# Fitting an antibody to the strands of a phosphoesterase

A surface built from β-strands poses a mixed chemical problem. Exposed backbone groups need hydrogen-bond partners, nonpolar side chains favor burial, and charged side chains resist being taken out of water. The site on this phosphoesterase presents all three to an antibody Fv. Every structure and binding effect described here is computed, not measured.

Target sequence: MKKILLISDTHGYLDPRLMPHITWADEVWHAGDIGKESVLDAIEALKPVRAVWGNIDSGEMRRRLKEELRFDCEGMDVWMTHIGGYPGRYDRRIVERLKKDPPGMFICGHSHILKVIYDKNLQLLHVNPGAAGKHGIHHVITAIRMEIDQGKVKELSIVEWPRKNISGSDPSNEPTPRLSGSPEGQE

Starting Fv: VH: EVQLVQSGAEVKKPGESLKISCKGSGNTITVAFIGWVRQMPGKGLEWMGMIDLLEGETRYSPSFQGQVTISADKSITTAYLQWSSLKASDTAMYYCAKFPIPRIEAKGRPWGQGTLVTVSS VL: DIVMTQTPLSSPVTLGQPASISCRSSQSLLDSDGENQLSWLQQRPGQPPRLLIYKASNRESGVPDRFSGSGAGTDFTLKISRVEAEDVGVYYCMQERYLPYTFGGGTKVEIK

Here is the predicted structure of the unmutated complex.
Amino acid sequence: MKKILLISDTHGYLDPRLMPHITWADEVWHAGDIGKESVLDAIEALKPVRAVWGNIDSGEMRRRLKEELRFDCEGMDVWMTHIGGYPGRYDRRIVERLKKDPPGMFICGHSHILKVIYDKNLQLLHVNPGAAGKHGIHHVITAIRMEIDQGKVKELSIVEWPRKNISGSDPSNEPTPRLSGSPEGQE
Amino acid sequence: EVQLVQSGAEVKKPGESLKISCKGSGNTITVAFIGWVRQMPGKGLEWMGMIDLLEGETRYSPSFQGQVTISADKSITTAYLQWSSLKASDTAMYYCAKFPIPRIEAKGRPWGQGTLVTVSS
Amino acid sequence: DIVMTQTPLSSPVTLGQPASISCRSSQSLLDSDGENQLSWLQQRPGQPPRLLIYKASNRESGVPDRFSGSGAGTDFTLKISRVEAEDVGVYYCMQERYLPYTFGGGTKVEIK
């Protein structure tokens, strides 16, 4: 069993409120738009990292990382890329490859919108952790915690903070809880 | 760790509207469905439908489609079951429960304590 | 809709003796991942339902090991190895393979 912290769209800022969740995790996965190598370096100093580059990442970051990662995690086939779309509107770069060889889990970032959706047609779990940085127009900072074992997600939890609490003076570091998933049954 | 707490018992007359609630508690909410189950007096269990609090997608049993509305307020981790016009045959105990999502197991499958709805003239 | 048939309807049992409850579905509950989407619930008198067994044979956390589930496809069994006074109540199977989810009619376990 592995504990995963999934983040995206840090845009050059590693929020200190993520530290308890990095400590909790066995690995950190970053779905792109990292922004600065110092963000990636700080996480790698603490935990193993799997990361892809995003549309804002510099040429130096793009030489260090790949656009896509496809890997096994505790029996789960994972495909991660920054711009991949979502069920019913997958990116043109990806859609035919997803149909031909679907993973168990398809991870994207880019939209800054947290999503956890089961795609019944491809039988895959689509995950977007939302934005973990302070850049953009979104009012919340989000991340996803996952427990993966035996090719299955044993638990998936959402971690959320208001963007205005970036100073770390908040009397509570507890995220606002959420629930998610597709109501579709299996075939 | 996670609990489901339902709103209190209701005594209503036929034709009245009603909205009952199911609130998740805890520091972090696991991703799952919140579903509603009816138990008429002295009878078994009937699944009415469920909702994904994050994505807002609902599913209804055909027996309850158009009879009730399932909704949520994700900001307070609360699911709702609503009637626009109650009937005496709606008299029952109503439970909420956590249901798993395909590919996401539900760690802990809590049930709410139940909400007794009595509809009589 | 998937019909779930439980037998027996009532199971009076002497304390310390075993009980066995059968559940049959009108269609296979085996999914494409090889999991049987069948749960067992306990409802003690005046209480909400409680999950005992999920995916046919997996015991939920905090459930005593005297409860065990078995079966596959269309035929499933819940066993209580030694019935205790606290086991009195109604037991339901529930299928979670196809929407709408459906329950068996229930089996009342009571002490003789």
């Amino acid at each position: 069993m592995k504990k995963i912290l999934l983040i995206s769209d840090t845009h050059g800022y590693l929020d200190p409120r993520l530290m308890p969740h990095i400590t909790w995790a066995d690995e950190v996965w970053h779905a792109g738009d990292i922004g600065k190598e110092s963000v990636l370096d700080a996480i790698e100093a603490l935990k193993p990292v799997r990361a892809v580059w995003g549309n804002i990442d510099s040429g130096e970051m793009r030489r260090r990382l790949k656009e896509e990662l496809r890997f096994d995690c505790e029996g789960m086939d994972v495909w991660m890329t920054h711009i991949g779309g979502y069920p019913g509107r997958y990116d043109r770069r990806i859609v035919e490859r997803l149909k031909k060889d679907p993973p168990g889990m398809f991870i994207c970032g880019h939209s800054h919108i947290l999503k956890v959706i089961y795609d019944k047609n491809l039988q895959l779990l689509h995950v977007n952790p939302g934005a973990a940085g302070k850049h953009g127009i979104h009012h919340v900072i989000t991340a996803i915690r996952m427990e993966i074992d035996q090719g299955k997600v044993k638990e998936l939890s959402i971690v959320e903070w208001p963007r205005k609490n970036i100073s770390g003076s908040d009397p509570s570091n507890e995220p606002t809880p959420r629930l998610s998933g597709s109501p579709e049954g299996q075939e | 760790e996670v609990q489901l707490v339902q709103s209190g018992a209701e005594v209503k007359k036929p034709g009245e509207s009603l909205k009952i609630s199911c609130k998740g508690s805890g520091n972090t909410i696991t991703v799952a469905f919140i579903g509603w189950v009816r138990q008429m007096p002295g009878k078994g269990l009937e699944w009415m439908g469920m909702i994904d609090l994050l994505e807002g997608e609902t599913r209804y049993s055909p027996s309850f489609q158009g009879q009730v509305t399932i909704s949520a307020d994700k900001s307070i981790t609360t699911a709702y079951l609503q009637w626009s016009s109650l009937k005496a045959s709606d008299t029952a105990m109503y439970y909420c429960a956590k249901f798993p999502i395909p590919r996401i197991e539900a760690k802990g499958r809590p049930w709410g304590q139940g909400t007794l709805v009595t509809v009589s003239s | 809709d998937i019909v779930m048939t439980q037998t027996p309807l009532s199971s009076p049992v002497t304390l310390g003796q075993p009980a066995s409850i059968s559940c049959r579905s009108s269609q296979s509950l085996l999914d494409s991942d090889g999991e049987n989407q069948l749960s067992w619930l306990q409802q003690r008198p005046g209480q909400p339902p409680r999950l005992l067994i999920y995916k046919a044979s997996n015991r939920e956390s905090g459930v005593p090991d005297r409860f065990s589930g078995s079966g596959a496809g269309t035929d499933f069994t819940l066993k209580i190895s030694r019935v205790e006074a606290e086991d009195v109540g109604v037991y339901y199977c529930m299928q979670e393979r196809y929407l709408p989810y459906t329950f068996g009619g229930g089996t009342k376990v009571e002490i003789k």

Binder residues are labelled heavy or light and numbered sequentially along each chain, not by an antibody convention. Each candidate is built from, and compared with, the best design so far, called the parent.

At the start, heavy Val31, Glu55 and Glu105 hydrogen-bond to the backbone of target Leu156, Val116 and Val153, respectively. Heavy Leu54 and Ile104 rest against nonpolar side chains, and salt bridges reach target Lys115, Glu147, Lys152 and Lys154.

## The loops facing the strands

Carrying heavy I29F and light Y98H, the binder is predicted to bind better than the parent. In CDR-H1, heavy Ile29 lies against Arg178 in a target loop. With Phe29 the pose shifts, and the residue instead lies against target Ile158 and forms a backbone hydrogen bond with it. Light residue 98 makes no lasting target contact as either tyrosine or histidine. The new strand contact is a plausible explanation, but the replacements are not tested separately. Both are carried forward.

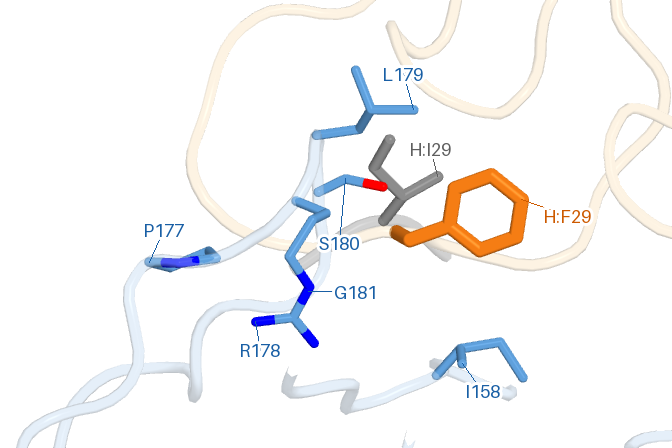
Heavy I29F is shown with the old side chain in gray, the new one in orange, and target residues, including Ile158 and Arg178, in blue. Each close-up shows one of several predicted models, with close polar atoms joined by dashes; only those that persist from model to model count as bonds in the text.

For the heavy I104F candidate, binding probably deteriorates sharply. In CDR-H3, heavy Ile104 sits among target Leu125, Val153 and Leu156. Phenylalanine loses the Leu125 contact, and in the altered pose heavy Thr30 and Lys107 leave target Glu155. Since both side chains are nonpolar, the difficulty is likely one of shape: a broad, rigid ring cannot settle where a smaller branched chain does. The parent stays.

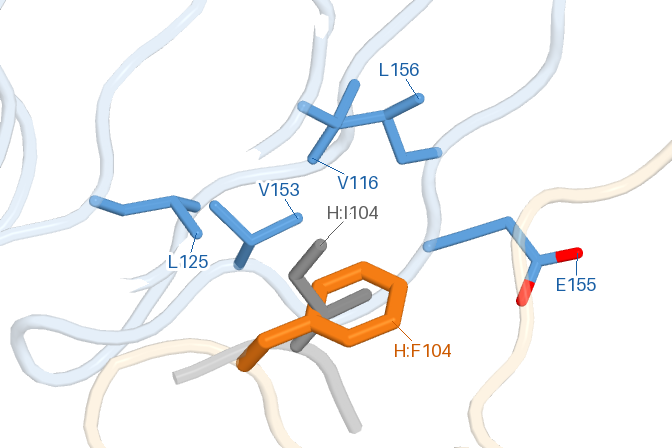
Heavy I104F is shown with target Leu125, Val153 and Leu156.

Heavy A106L, compared with the parent, is predicted to enhance affinity. Alanine and leucine each only graze target Lys154, so direct contact does not explain the gain. The pose moves, heavy Glu105 gains a salt bridge to target Lys152, and light Asp33 loses contact with that lysine. Leucine may act by influencing how the loop sits. It joins the parent.

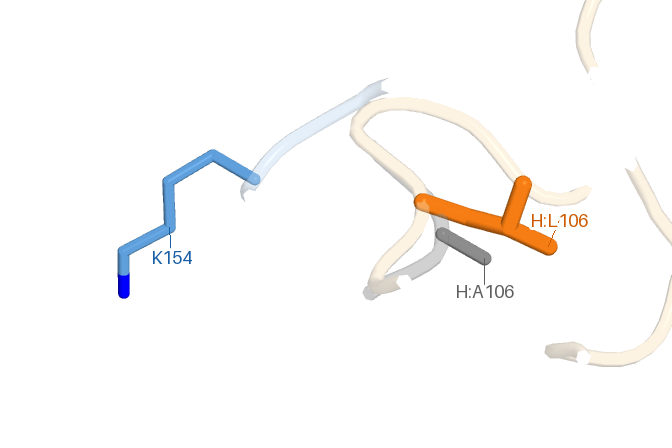
Heavy A106L is shown with target Lys154.

When heavy I104H and E105Q are applied, binding should weaken greatly. Heavy His104 keeps contact with target Leu125 and hydrogen-bonds to the backbone of Val153, but gives up Leu156. Heavy Gln105 retains its own backbone bond to Val153, yet a neutral hydrogen bond to target Lys154 replaces the salt bridges to Lys152 and Lys154. A polar ring in a nonpolar patch and a missing charge beside lysines could each be costly. Neither replacement is kept.

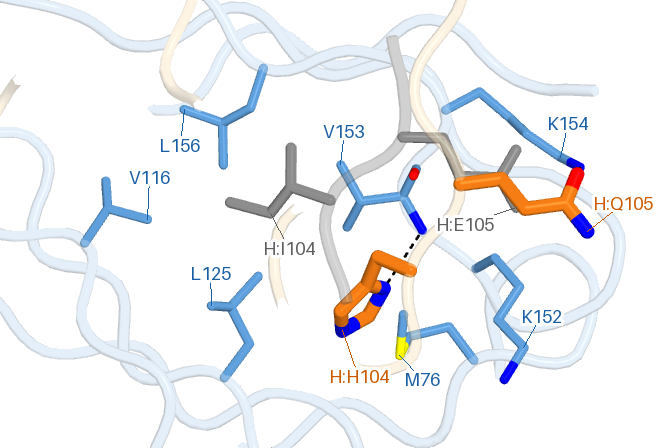
Heavy I104H and E105Q are shown with target Leu125, Lys152, Val153, Lys154 and Leu156.

## CDR-H1 and CDR-H2

Set against the parent, the heavy T30R candidate has inferior predicted binding. Heavy Thr30 rests against target Glu155, and arginine keeps that contact while adding a salt bridge as the pose shifts. The contacts alone do not account for the loss. One possibility is that desolvating and immobilizing a long charged side chain costs more than the ion pair returns. Threonine stays.

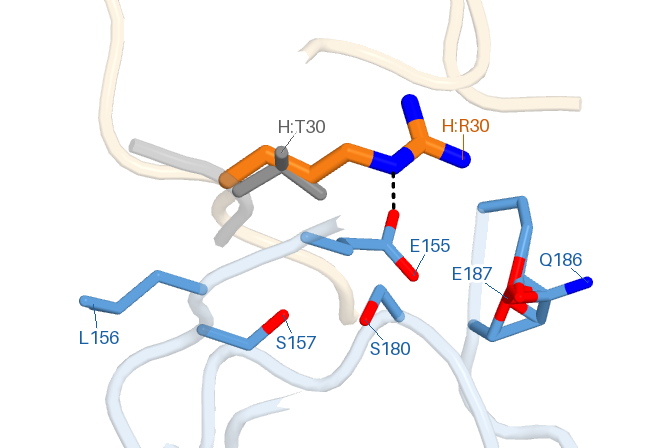
Heavy T30R is shown with target Glu155, Leu156 and Ser157.

With heavy F29W and L54D, the binder is impaired in modelled binding. Heavy Trp29 preserves the backbone bond to target Ile158 but loses the packing that phenylalanine provides. Heavy Leu54 covers target Leu114 and Val116, whereas Asp54 merely brushes Ile158, and a carboxylate is generally a poor partner for such hydrocarbon surfaces. The salt bridge from heavy Glu105 to target Lys152 also disappears. Either replacement may be responsible, and both are dropped.

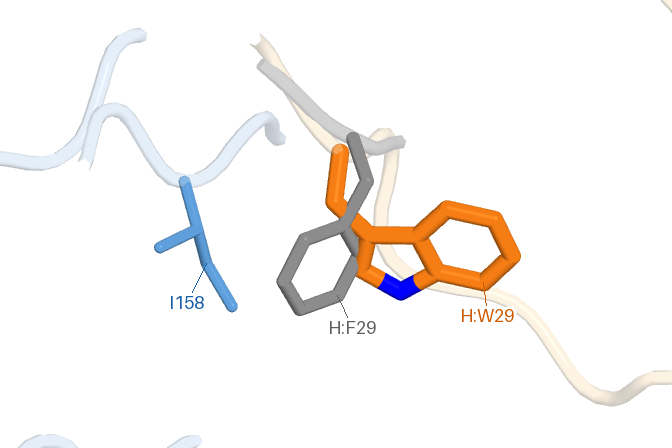
Heavy F29W is shown with target Ile158.

For the heavy N27Y candidate, binding probably remains about the same. Heavy Asn27 only skims target Ile158, Val159 and Glu160, and tyrosine makes similarly faint contact with target Arg178 and Gly185. The ring apparently finds little surface to bury, and the parent is retained.

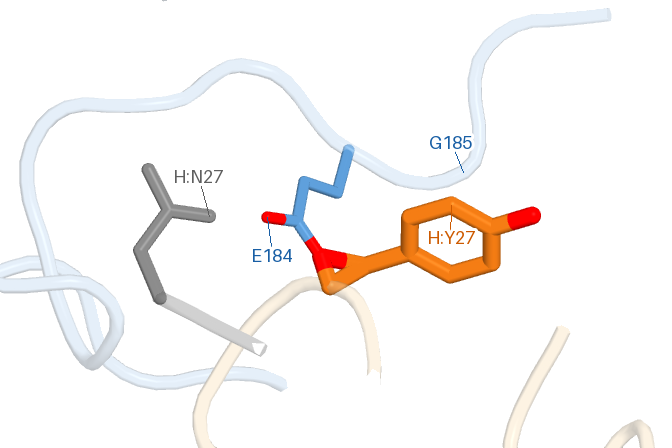
Heavy N27Y is shown with target Glu184 and Gly185, with the old binder laid onto the new pose.

Heavy N27L is predicted to roughly preserve the parent's affinity. Leucine gives up the glancing contacts of asparagine and forms no persistent ones of its own. That this makes so little difference suggests those contacts contribute little. Asparagine stays.

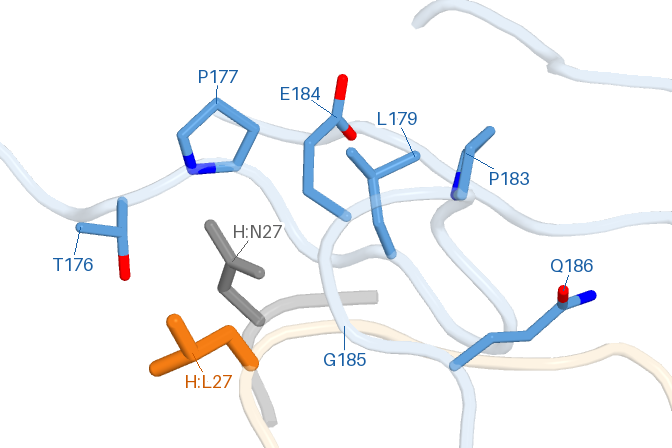
Heavy N27L is shown with target Leu179, Glu184, Gly185 and Gln186.

## The middle of CDR-H3

When heavy R103G is applied, binding should strengthen. Heavy Arg103 leans on target Tyr118, while glycine only lightly meets Tyr118, Leu125 and Val153. The pose shifts and the charges regroup: light Asp33 takes over the pairing with target Lys152 from heavy Glu105 and light Glu35, and heavy Glu55 loses its salt bridge to target Lys115. These contacts offer no obvious reason for a gain. Glycine may let the loop adopt a more comfortable backbone shape, or simply relieve crowding. The replacement is carried forward.

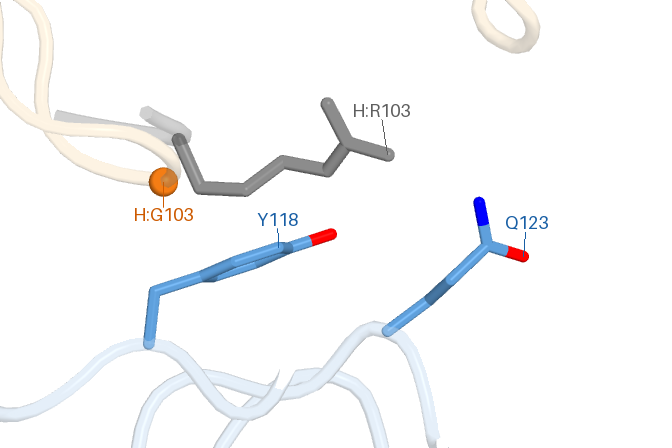
Heavy R103G is shown with target Tyr118 and Gln123.

The candidate with heavy G103W and E105D is set against this parent, and its computed binding is far inferior. Heavy Trp103 spreads over target Val116, Tyr118 and Leu125, where glycine makes little contact. Heavy Asp105 keeps the backbone bond to target Val153 and the salt bridge to Lys154, but no longer lies against Lys152. In the shifted pose, heavy Glu55 also leaves target Ile117. The bulky ring, the shortened acid or both may disturb the fit, and neither is kept.

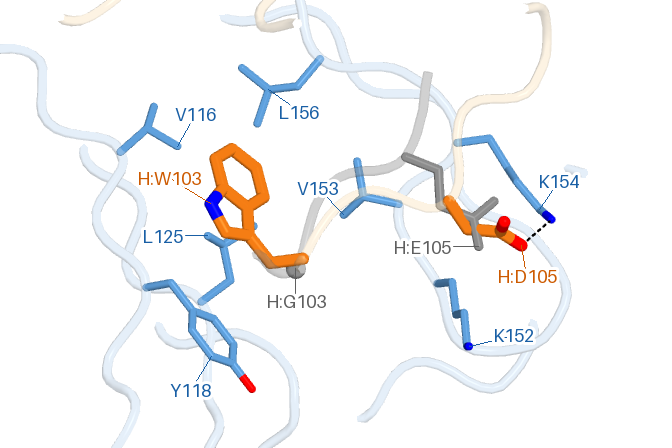
Heavy G103W and E105D are shown with target Val116, Tyr118, Leu125, Lys152 and Lys154.

Carrying heavy N27Y and E105D, the binder is expected to bind less well than the parent. Heavy residue 27 exchanges a faint contact with target Gly185 for one with Pro175. Heavy Asp105 again holds target Val153 and Lys154 but loses Lys152. Because N27Y alone is about neutral in an earlier parent, the shorter reach of aspartate is the likelier cause, although E105D is not tested alone. The parent stands.

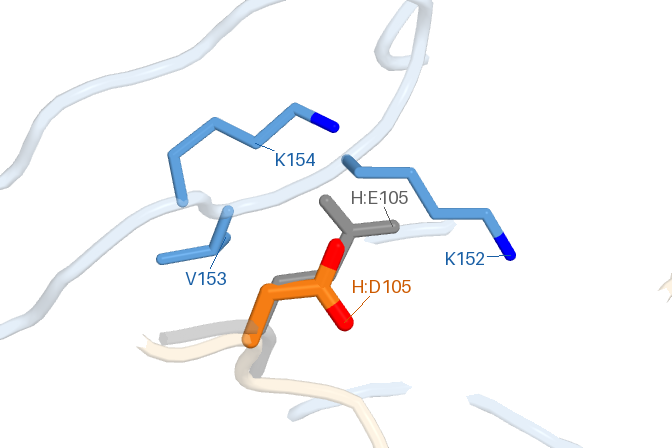
Heavy E105D is shown with target Lys152, Val153 and Lys154.

For the heavy I104R candidate, binding probably deteriorates severely. In this parent, heavy Ile104 nestles against target Leu125, Glu155 and Leu156. The arginine variant cannot be placed reliably on the target, so its contacts are unknown. A long cation presumably suits this leucine-lined patch poorly, consistent with the losses in candidates bearing phenylalanine or histidine here. Isoleucine stays.

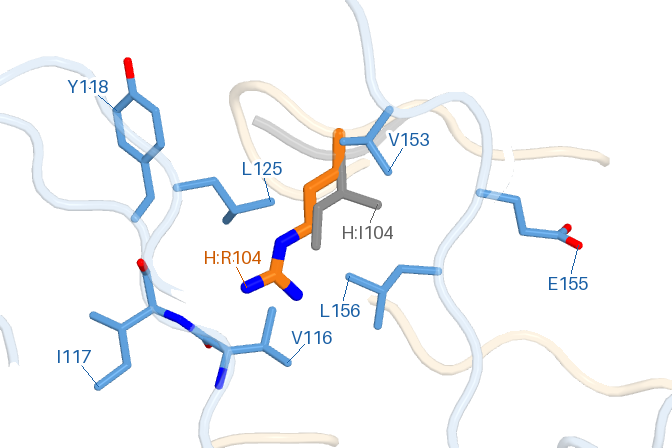
Heavy I104R is shown with target Leu125, Glu155 and Leu156, with the variant laid onto the earlier design's pose.

## The flanks of CDR-H1 and CDR-H3

Heavy N27T, compared with the parent, is predicted to leave affinity essentially as it is. Asparagine grazes target Gly185, and threonine grazes its neighbor Glu184. As with tyrosine and leucine, the side chain seems too peripheral to matter much. The replacement is not adopted.

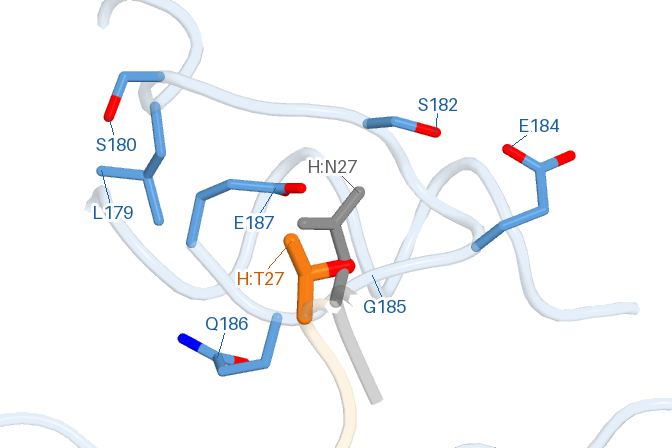
Heavy N27T is shown with target Glu184, Gly185 and Gln186.

When heavy F29A and K107Y are applied, binding should weaken markedly. Heavy Ala29 keeps the backbone bond to target Ile158 but loses the packing against it. Heavy Lys107 lies along target Glu147 and Glu155 and forms a salt bridge with Glu147; tyrosine contacts target Met1, Glu147 and Lys154 but cannot supply that charge. The candidate thus sacrifices both nonpolar contact and an ion pair, and their shares in the loss cannot be separated. The parent is retained.

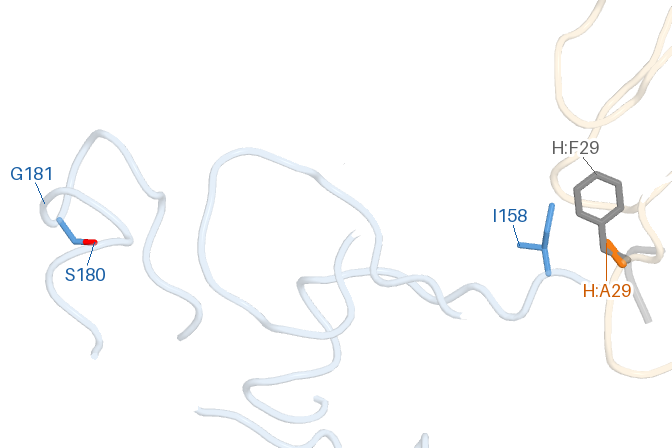
Heavy F29A is shown with target Ile158, Ser180 and Gly181.

Set against the parent, the heavy L106F candidate is far inferior in predicted binding. Like leucine, phenylalanine only brushes target Lys154, adding a light touch on Glu155. The pose shifts, however, and its neighbors lose packing: heavy Glu105 against target Lys154, and heavy Lys107 against target Glu155. Position 106 therefore seems to act indirectly, with leucine seating the loop better than either alanine or phenylalanine. Leucine stays.

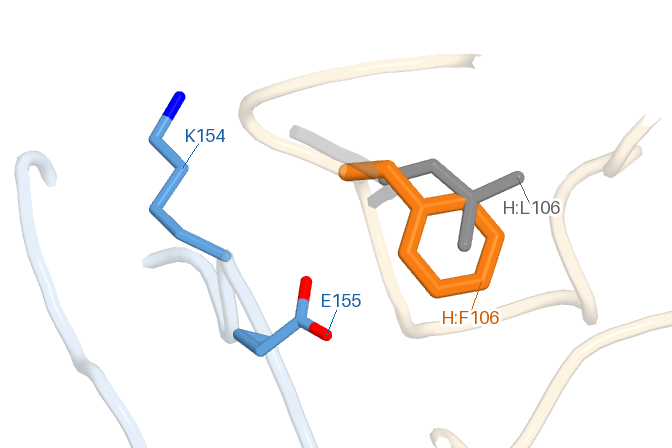
Heavy L106F is shown with target Lys154 and Glu155.

Carrying heavy T28Y, the binder is about unchanged in predicted binding. Heavy Thr28 scarcely reaches target Ser157, Glu184 and Gln186. Tyrosine settles against target His21, Arg145 and Val159 and hydrogen-bonds to Arg145, while light Glu35 regains its salt bridge to target Lys152. The added contacts bring no clear benefit, perhaps because desolvation or the change in pose offsets them. The parent is kept.

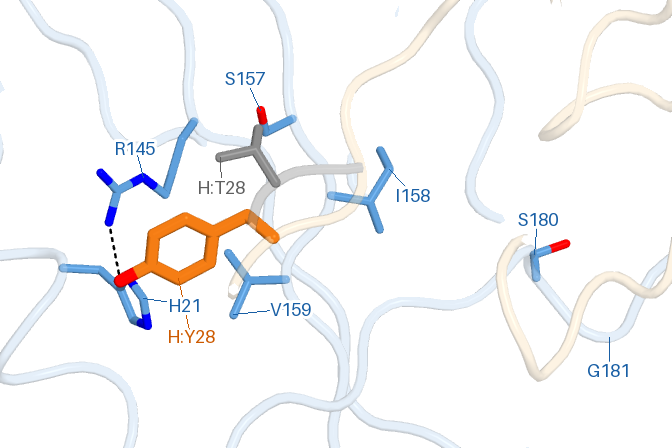
Heavy T28Y is shown with target His21, Arg145 and Val159.

## The whole interface

The best design carries heavy I29F, R103G and A106L together with light Y98H. Its predicted binding is far better than that of the starting Fv, and its interface is modelled with confidence.

Final Fv: VH: EVQLVQSGAEVKKPGESLKISCKGSGNTFTVAFIGWVRQMPGKGLEWMGMIDLLEGETRYSPSFQGQVTISADKSITTAYLQWSSLKASDTAMYYCAKFPIPGIELKGRPWGQGTLVTVSS VL: DIVMTQTPLSSPVTLGQPASISCRSSQSLLDSDGENQLSWLQQRPGQPPRLLIYKASNRESGVPDRFSGSGAGTDFTLKISRVEAEDVGVYYCMQERHLPYTFGGGTKVEIK

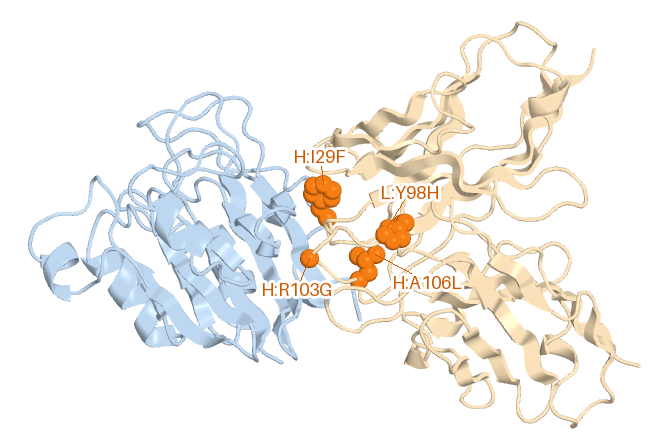
The whole final complex is shown with the target in pale blue, the binder in pale orange, and side chains that differ from the start as orange spheres.

The predictions favor a binder that hydrogen-bonds to the target's strand backbone and covers the adjacent nonpolar surface. Heavy Phe29, Val31, Glu55 and Glu105 supply the hydrogen bonds. Phenylalanine at heavy 29, valine at 31 and leucine at 54 cover target Leu114, Val116, Leu156 and Ile158, while heavy Pro102 meets target Tyr118. The clearest preference is for branched, aliphatic isoleucine at heavy 104, against target Leu125 and Leu156.

Around these contacts, the favored design matches charges: heavy Glu105 with target Lys154, heavy Lys107 with target Glu147, and light Asp33 with target Lys152. Glycine at heavy 103 and leucine at 106 are preferred despite little direct contact, while the replacements tried alone at heavy 27 and 28 make little difference.

The predictions argue against a ring or a positive charge at heavy 104, phenylalanine at 106 and arginine at 30. Less certainly, because the evidence comes from paired replacements, they disfavor shortening or neutralizing heavy Glu105, resizing Phe29, putting an acid at 54 or tryptophan at 103, and removing the charge at 107. On this surface they appear to reward well-seated loops more than added contacts.